# Changing a minibinder against a Maritimibacter DUF3859 protein

The target is a DUF3859 domain-containing protein from Maritimibacter.

Target sequence: MLTRLAQTIARPVLTGGAFALLASVAVAQEGLTVRDPMVFIEAGIFCPREASGREEAPGTERGYIDLIDGELYADFHTNVVPGEIGLGFGIRFQLQEGLGARNVEIVTTHPPFGSPPVTVERYATTAYDDSPNASLFTFDYPYEVALGEWTIAVELDGEVVLSQTFTIIPPEDSIIHADMCDGPALMS

Starting minibinder, 66 residues: NSEEIIEELRKKLEKAVEEENQEAYQKVDEEYKYLRKNGLSEEEIKKLRKKLAKILREKPFLQFLQ

Modelled complex:
């Protein structure tokens, strides 16, 4: 929770000139950086949704991504995520008006998992100037639940134009739980 | 009694979210974790979670907690 724990990495390690340079670029609050021509819409936790299909993605640990029809909205607006199977987390983004559709790469950085271990995963998608897109990581298998710091970033033409950090915590430390996805308005 | 405890915590969360009060939200989070471990039965925790879920899902709240 206060996962924030404290002692955020920035304090003890980031005292050099290189850190000063990075800090001035990083929009020093809440783990978000965003640059033209990217428009950040939201980040958060996404409740489970059925995939309508699947696409090969050799740059990912699984080798594929799931496709979800329709517009996705975050169900909880936080970047502190309980590591629970079924929950996803990620970002919604688009391009500034007038740029049309552009190919982008989603880059997810996380603590190591898999065999062999993977720390960086990449897949291609499209950013649009007239509608949001979403990019999520969904915990489907226990080995994917790597506690600690994750980053989901968007690269356009090889440059990072959006980056959002997330902290994955033990479920027992979170007020948010997967069973809340059954809809507070539908209270069954 | 447990129903009073549940409703009091629900009200605290609702107020913290409406006021965008991160410190108050953190106190609610800590109280929730205590009750989950020590104060309420499984059935009572289920009731509490349903009430908290309404607030956490229905009211936008920027919660980039450190």
């Amino acid at each position: 929770m206060l996962t924030r724990l404290a002692q955020t990495i920035a304090r003890p390690v980031l005292t050099g000139g290189a850190f000063a340079l990075l800090a001035s670029v990083a929009v020093a609050q809440e783990g978000l950086t965003v640059r033209d021509p990217m428009v950040f819409i939201e980040a958060g936790i996404f409740c489970p949704r059925e995939a309508s299909g699947r696409e090969e993605a050799p740059g990912t640990e699984r080798g594929y991504i799931d496709l979800i029809d329709g517009e996705l909205y975050a169900d909880f607006h936080t970047n502190v995520v309980p590591g629970e199977i079924g929950l996803g987390f990620g970002i919604r983004f688009q391009l500034q008006e007038g740029l049309g559709a552009r190919n982008v790469e989603i880059v997810t950085t996380h603590p190591p998992f898999g065999s062999p271990p993977v720390t960086v995963e990449r897949y291609a998608t499209t950013a649009y100037d007239d509608s949001p897109n979403a990019s999520l990581f969904t915990f489907d298998y226990p080995y994917e639940v790597a506690l600690g710091e994750w980053t989901i970033a968007v690269e356009l033409d090889g440059e990072v134009v959006l980056s959002q950090t997330f902290t994955i915590i033990p479920p027992e430390d979170s007020i948010i739980h997967a069973d809340m996805c059954d809809g507070p308005a539908l209270m069954s | 009694n447990s129903e009073e405890i549940i409703e009091e915590l629900r009200k605290k969360l609702e107020k913290a979210v409406e006021e965008e009060n991160q410190e108050a939200y953190q106190k609610v989070d800590e109280e929730y974790k205590y009750l989950r471990k020590n104060g309420l039965s499984e059935e009572e925790i289920k009731k509490l979670r349903k009430k908290l879920a309404k607030i956490l899902r229905e009211k936008p709240f920027l919660q980039f907690l450190q």

Every structure and outcome here is a computer prediction, not a laboratory measurement.

## Round 1

Binder Asp29, in helix 2, only grazes target Asp173, Ser174 and Ile175. How is Asp29→Leu expected to bind compared with the starting design?

Result: Likely better, so it becomes the working design. Leucine packs against target Ile175, probably a better partner for a nonpolar side chain than for a carboxylate.

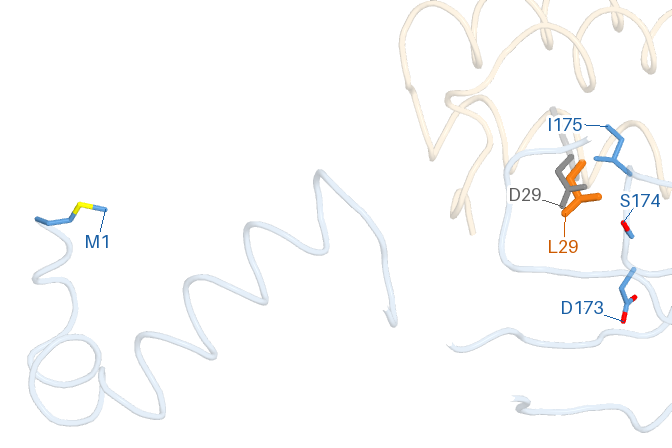
Asp29→Leu near target Asp173, Ser174 and Ile175, with the old side chain gray, the new one orange and target residues blue. In every panel, a dashed line is a polar contact in that particular model; the description keeps to bonds found in a majority of the models.

## Round 2

Binder Leu29 rests on target Ile175, and Leu56, in helix 3, on target Phe76, Ile175 and Met180. With Leu29→Phe + Leu56→Ile, is binding predicted to drop?

Result: Yes, steeply. Both new side chains add neighbors, but binder Lys33 and Phe64 stop packing on target Asp173 and Asn79, respectively. The altered shapes may shift the fit, though neither change can be blamed alone.

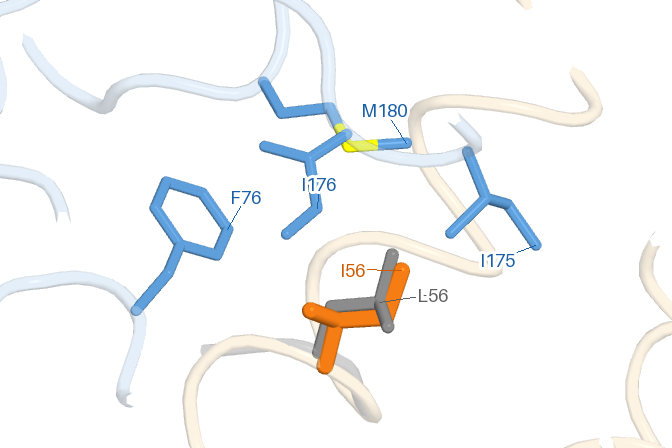
Leu56→Ile beside target Phe76, Ile175, Ile176 and Met180.

## Round 3

Binder Leu29 meets target Ile175. Arg57, in helix 3, lies against target Phe76, forms a salt bridge with Asp75 and hydrogen-bonds to the Met180 backbone. Does Leu29→Tyr + Arg57→Phe enhance predicted affinity?

Result: No, it is greatly diminished. No reliable pose emerges, so contacts cannot tell us why, although phenylalanine can make neither of arginine's polar bonds.

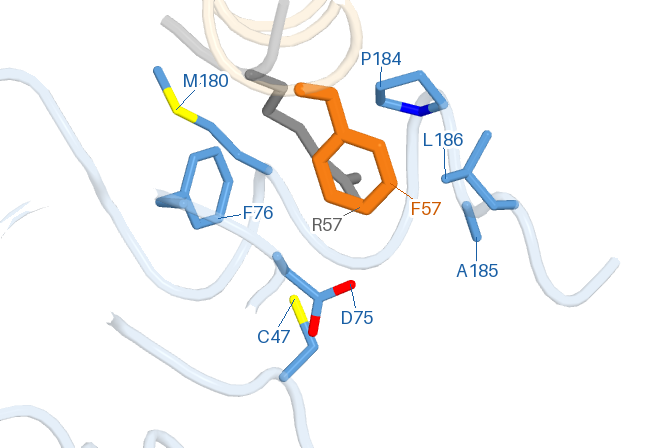
Arg57→Phe near target Asp75, Phe76 and Met180.

## Round 4

Binder Leu29 and Leu56 share target Ile175, and Leu56 also reaches Phe76 and Met180. Is Leu29→Phe + Leu56→Met predicted to harm or help the complex?

Result: Harm it, severely. The binder's placement is too uncertain to offer an explanation, but staying hydrophobic is evidently not enough.

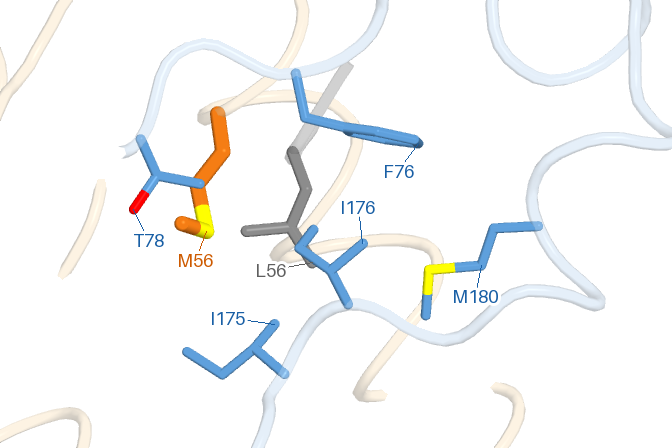
Leu56→Met near target Phe76, Ile175 and Met180.

## Round 5

Binder Lys33, in helix 2, forms a salt bridge with target Asp173, while Leu56 sits against target Phe76, Ile175 and Met180. Is Lys33→Met + Leu56→Ile a predicted gain, a loss or neutral?

Result: A large loss. Uncharged methionine only brushes target Glu172 and Asp173. Isoleucine touches target Phe76 and Ile176 but leaves Ile175 and Met180. Either the missing charge pair or the altered packing could be responsible.

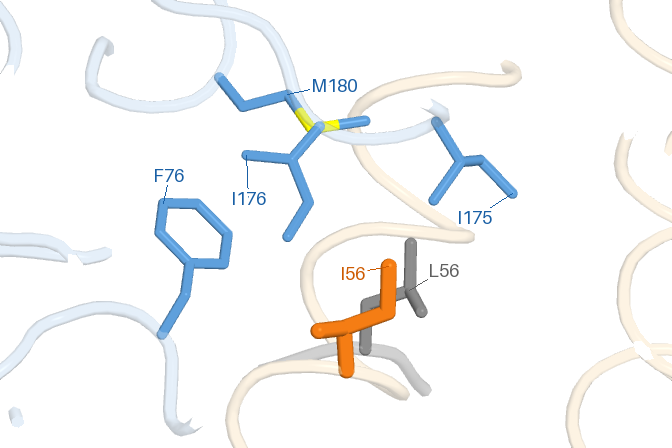
Leu56→Ile among target Phe76, Ile175, Ile176 and Met180.

## Round 6

Now binder Leu56, the contact for target Phe76, Ile175 and Met180, changes alone. Would Leu56→Phe be expected to raise or lower binding?

Result: Lower it, most likely. The ring trades target Met180 for Ile176, and binder Tyr32 stops packing on target His177. Despite new contacts elsewhere, leucine's shape seems to fit better.

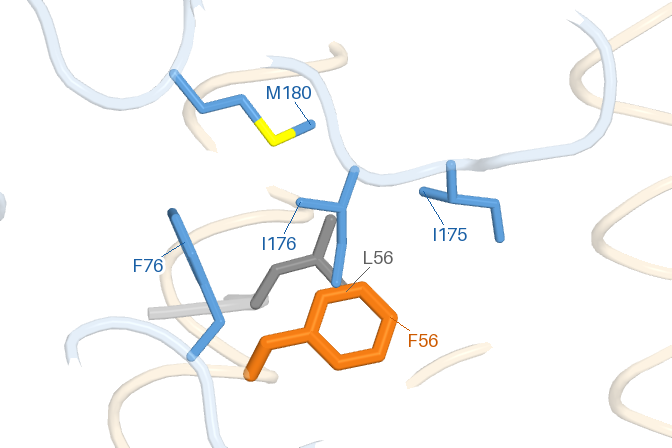
Leu56→Phe beside target Phe76, Ile175, Ile176 and Met180.

## Round 7

Binder Ala53, in helix 3, lies against target Met180. How should Ala53→Phe bind relative to the working design?

Result: Likely much worse. The ring touches target Phe76 and Met180, but binder Leu56 and Arg57 both lose hold of Met180. Its bulk probably crowds them out.

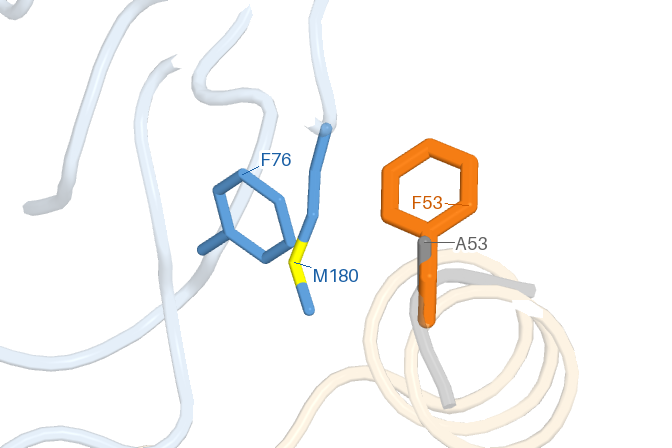
Ala53→Phe next to target Phe76 and Met180.

## Round 8

Binder Gln63, in the loop after helix 3, touches target Thr78 and makes a backbone-to-backbone hydrogen bond with His77. Given Gln63→Val, is binding predicted to fall?

Result: No, it should stay about level, and Gln63 remains. Valine keeps the target Thr78 contact without the hydrogen bond, suggesting that this bond contributes little here.

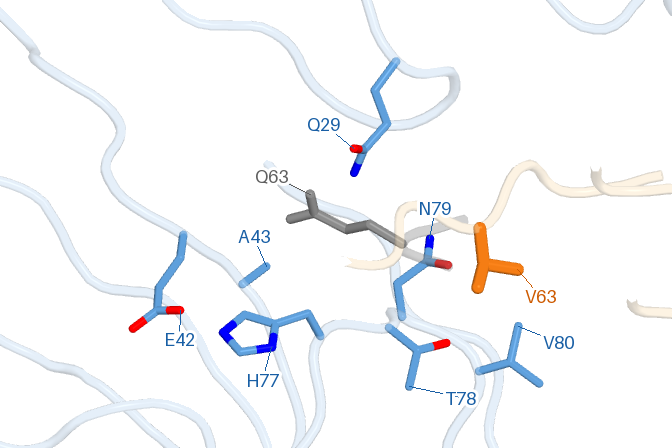
Gln63→Val near target His77, Thr78 and Asn79.

## Round 9

Binder Tyr25, in helix 2, skims target Ile175, and loop residue Leu62 skims target His77 and Thr78. Does Tyr25→Phe + Leu62→Phe show enhanced modelled affinity?

Result: Yes, and both carry forward. Phe25 packs on target Ile175, while Phe62 only grazes target Gln29 and His77. Removing the hydroxyl may suit the nonpolar patch, but neither change is tested alone.

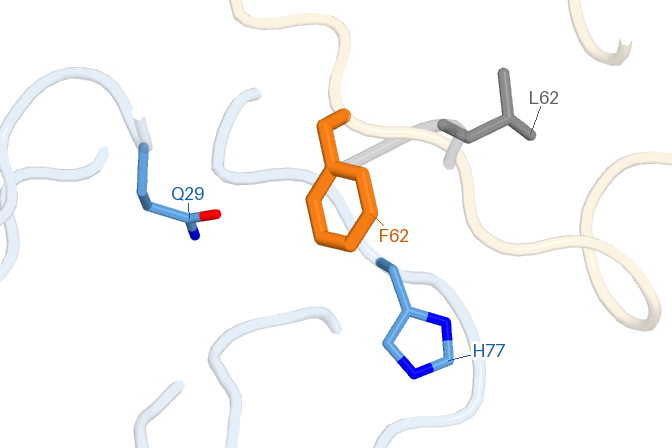
Leu62→Phe near target Gln29 and His77.

## Round 10

Binder Arg36, in helix 2, packs on target Glu172 and hydrogen-bonds to its backbone. Leu56 still meets target Phe76, Ile175 and Met180. Is Arg36→Asn + Leu56→Val expected to be harmful or helpful?

Result: Very harmful. Asparagine hardly reaches target Glu172, valine keeps only Phe76, and binder Lys33 loses its salt bridge. Both replacements may simply be too short.

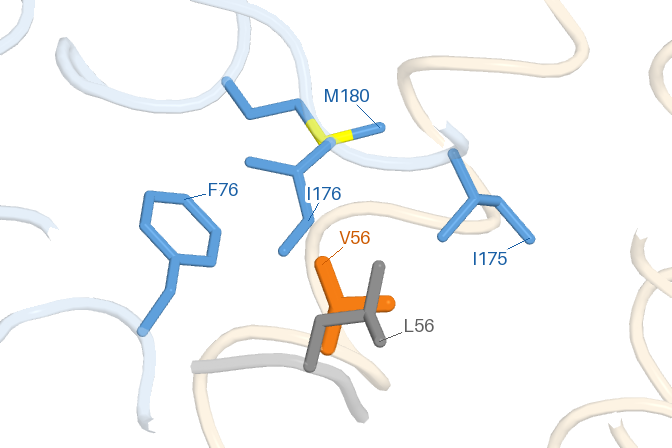
Leu56→Val near target Phe76, Ile175, Ile176 and Met180.

## Round 11

Binder Ala53 rests its methyl group on target Met180. Is Ala53→Gly a gain, a loss or neutral for predicted binding?

Result: Neutral, so alanine stays. Glycine makes only faint contact with target Phe76 and Met180, and binder Arg57 picks up target Leu186. Smallness seems to matter more here than the methyl contact.

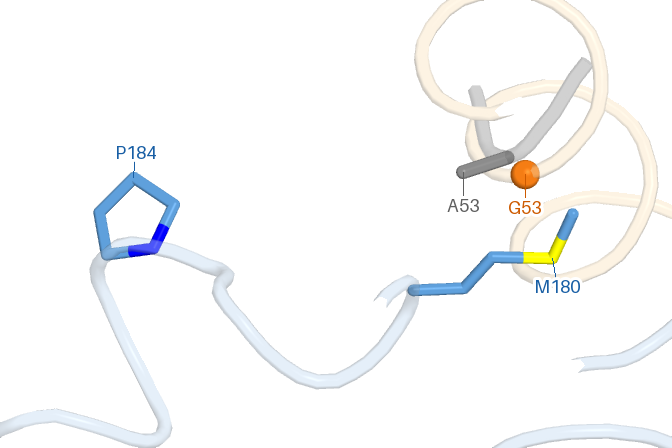
Ala53→Gly near target Met180 and Pro184.

## Round 12

In the binder's loop, Lys59 has no lasting target contact, while Phe64 packs on target Gln29, Glu30 and Asn79. Would Lys59→Leu + Phe64→Lys raise or lower expected binding?

Result: Raise it, most likely, and both are kept. The Leu59 backbone hydrogen-bonds to target His77, while Lys64 only brushes target Val27. Binder Phe62 settles onto target Phe76, Thr78 and Ile176, though Phe25 leaves Ile175. The pair apparently lets the loop lie more favorably.

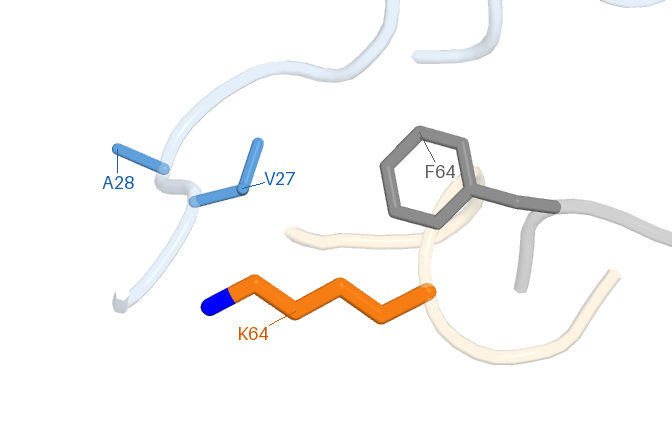
Phe64→Lys near target Val27 and Ala28, with the old binder laid onto the new pose.

## Round 13

Binder Arg57 packs on target Asp75 and Phe76, pairs with Asp75's charge and hydrogen-bonds to the Met180 backbone. What binding should we expect from Arg57→Gln?

Result: Likely improved, and it joins the working design. Glutamine gives up target Asp75 but keeps Phe76 and the hydrogen bond, so the salt bridge appears dispensable. Binder Leu13 and Phe25 gain target Ile175 and Phe61 gains target Gln29, while other contacts lapse, including Leu56's with Met180. This resettling may explain the gain.

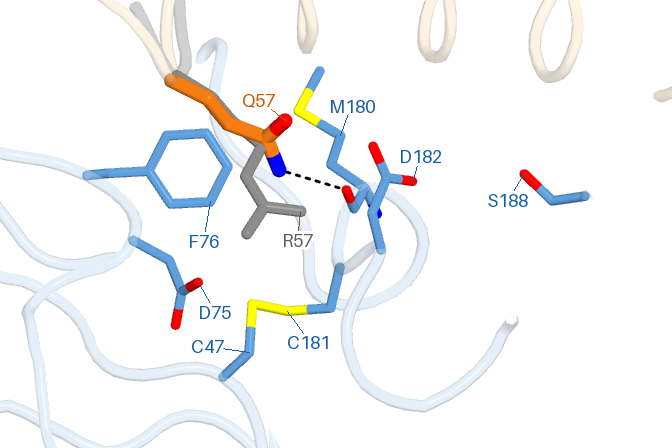
Arg57→Gln near target Asp75, Phe76 and Met180.

## Round 14

Binder Gln57 touches target Phe76 and bonds to the Met180 backbone. Suppose we introduce Gln57→Leu: is binding predicted to drop?

Result: Yes, sharply. Leucine packs on target Asp75 and Phe76 but cannot supply the hydrogen bond that arginine and glutamine share, a likely cause. Binder Leu59 also loses its bond to target His77.

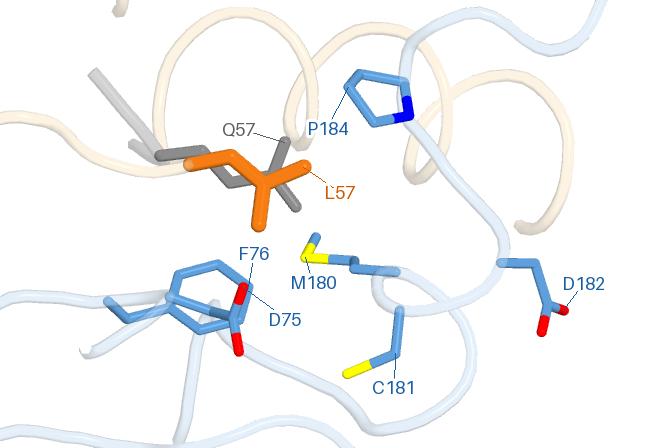
Gln57→Leu beside target Asp75, Phe76 and Met180.

## Round 15

Binder Ala53 meets target Met180, and loop residue Phe61 covers target Gln29, His77, Thr78 and Asn79. Does Ala53→Met + Phe61→Ser enhance computed affinity?

Result: No, it is much reduced. Methionine reaches target Phe76 and Met180, serine holds no stable contact, and binder Gln57 and Leu59 lose their hydrogen bonds. Crowding at 53 and the missing ring could both contribute.

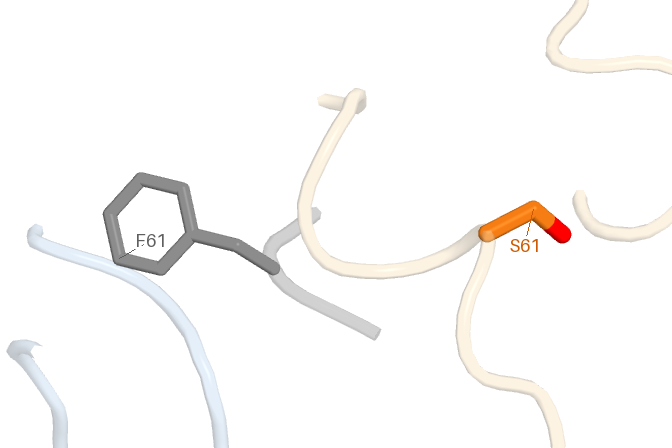
Phe61→Ser, with the old binder laid onto the new pose and no target residue close enough to draw.

## What the predictions favor

The best design comes from round 13 and carries Tyr25→Phe + Asp29→Leu + Arg57→Gln + Lys59→Leu + Leu62→Phe + Phe64→Lys. It is predicted to bind far better than the start, with a confidently modelled interface.

Final sequence: NSEEIIEELRKKLEKAVEEENQEAFQKVLEEYKYLRKNGLSEEEIKKLRKKLAKILQELPFFQKLQ

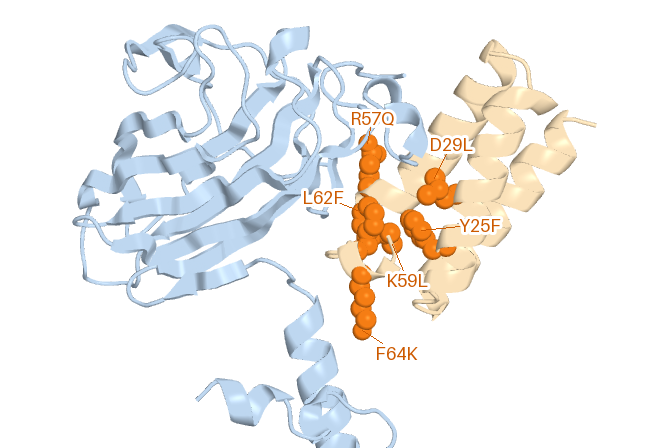
The final complex, with the target pale blue, the binder pale orange and side chains that differ from the start as orange spheres.

The predictions favor nonpolar side chains around target Ile175, supplied by binder Leu13, Phe25, Leu29, Leu52 and Leu56. Position 56, which also meets target Phe76, does best with leucine, though only phenylalanine is tried there alone. Beside target Met180, binder position 53 should be small, and 57 should donate a backbone-directed hydrogen bond, with glutamine preferred to arginine.

Binder Lys33, Arg36 and Arg49 meet acidic target Asp173, Glu172 and Asp179, respectively, and Tyr32 bonds to target His177, although none is tested singly. Along target His77 to Asn79, the favored binder loop offers the Phe61 and Phe62 rings and backbone hydrogen bonds from Leu59 and Phe62.

The models argue against an acid at binder position 29, bulk at 53, reshaping Leu56 and a purely nonpolar side chain at 57.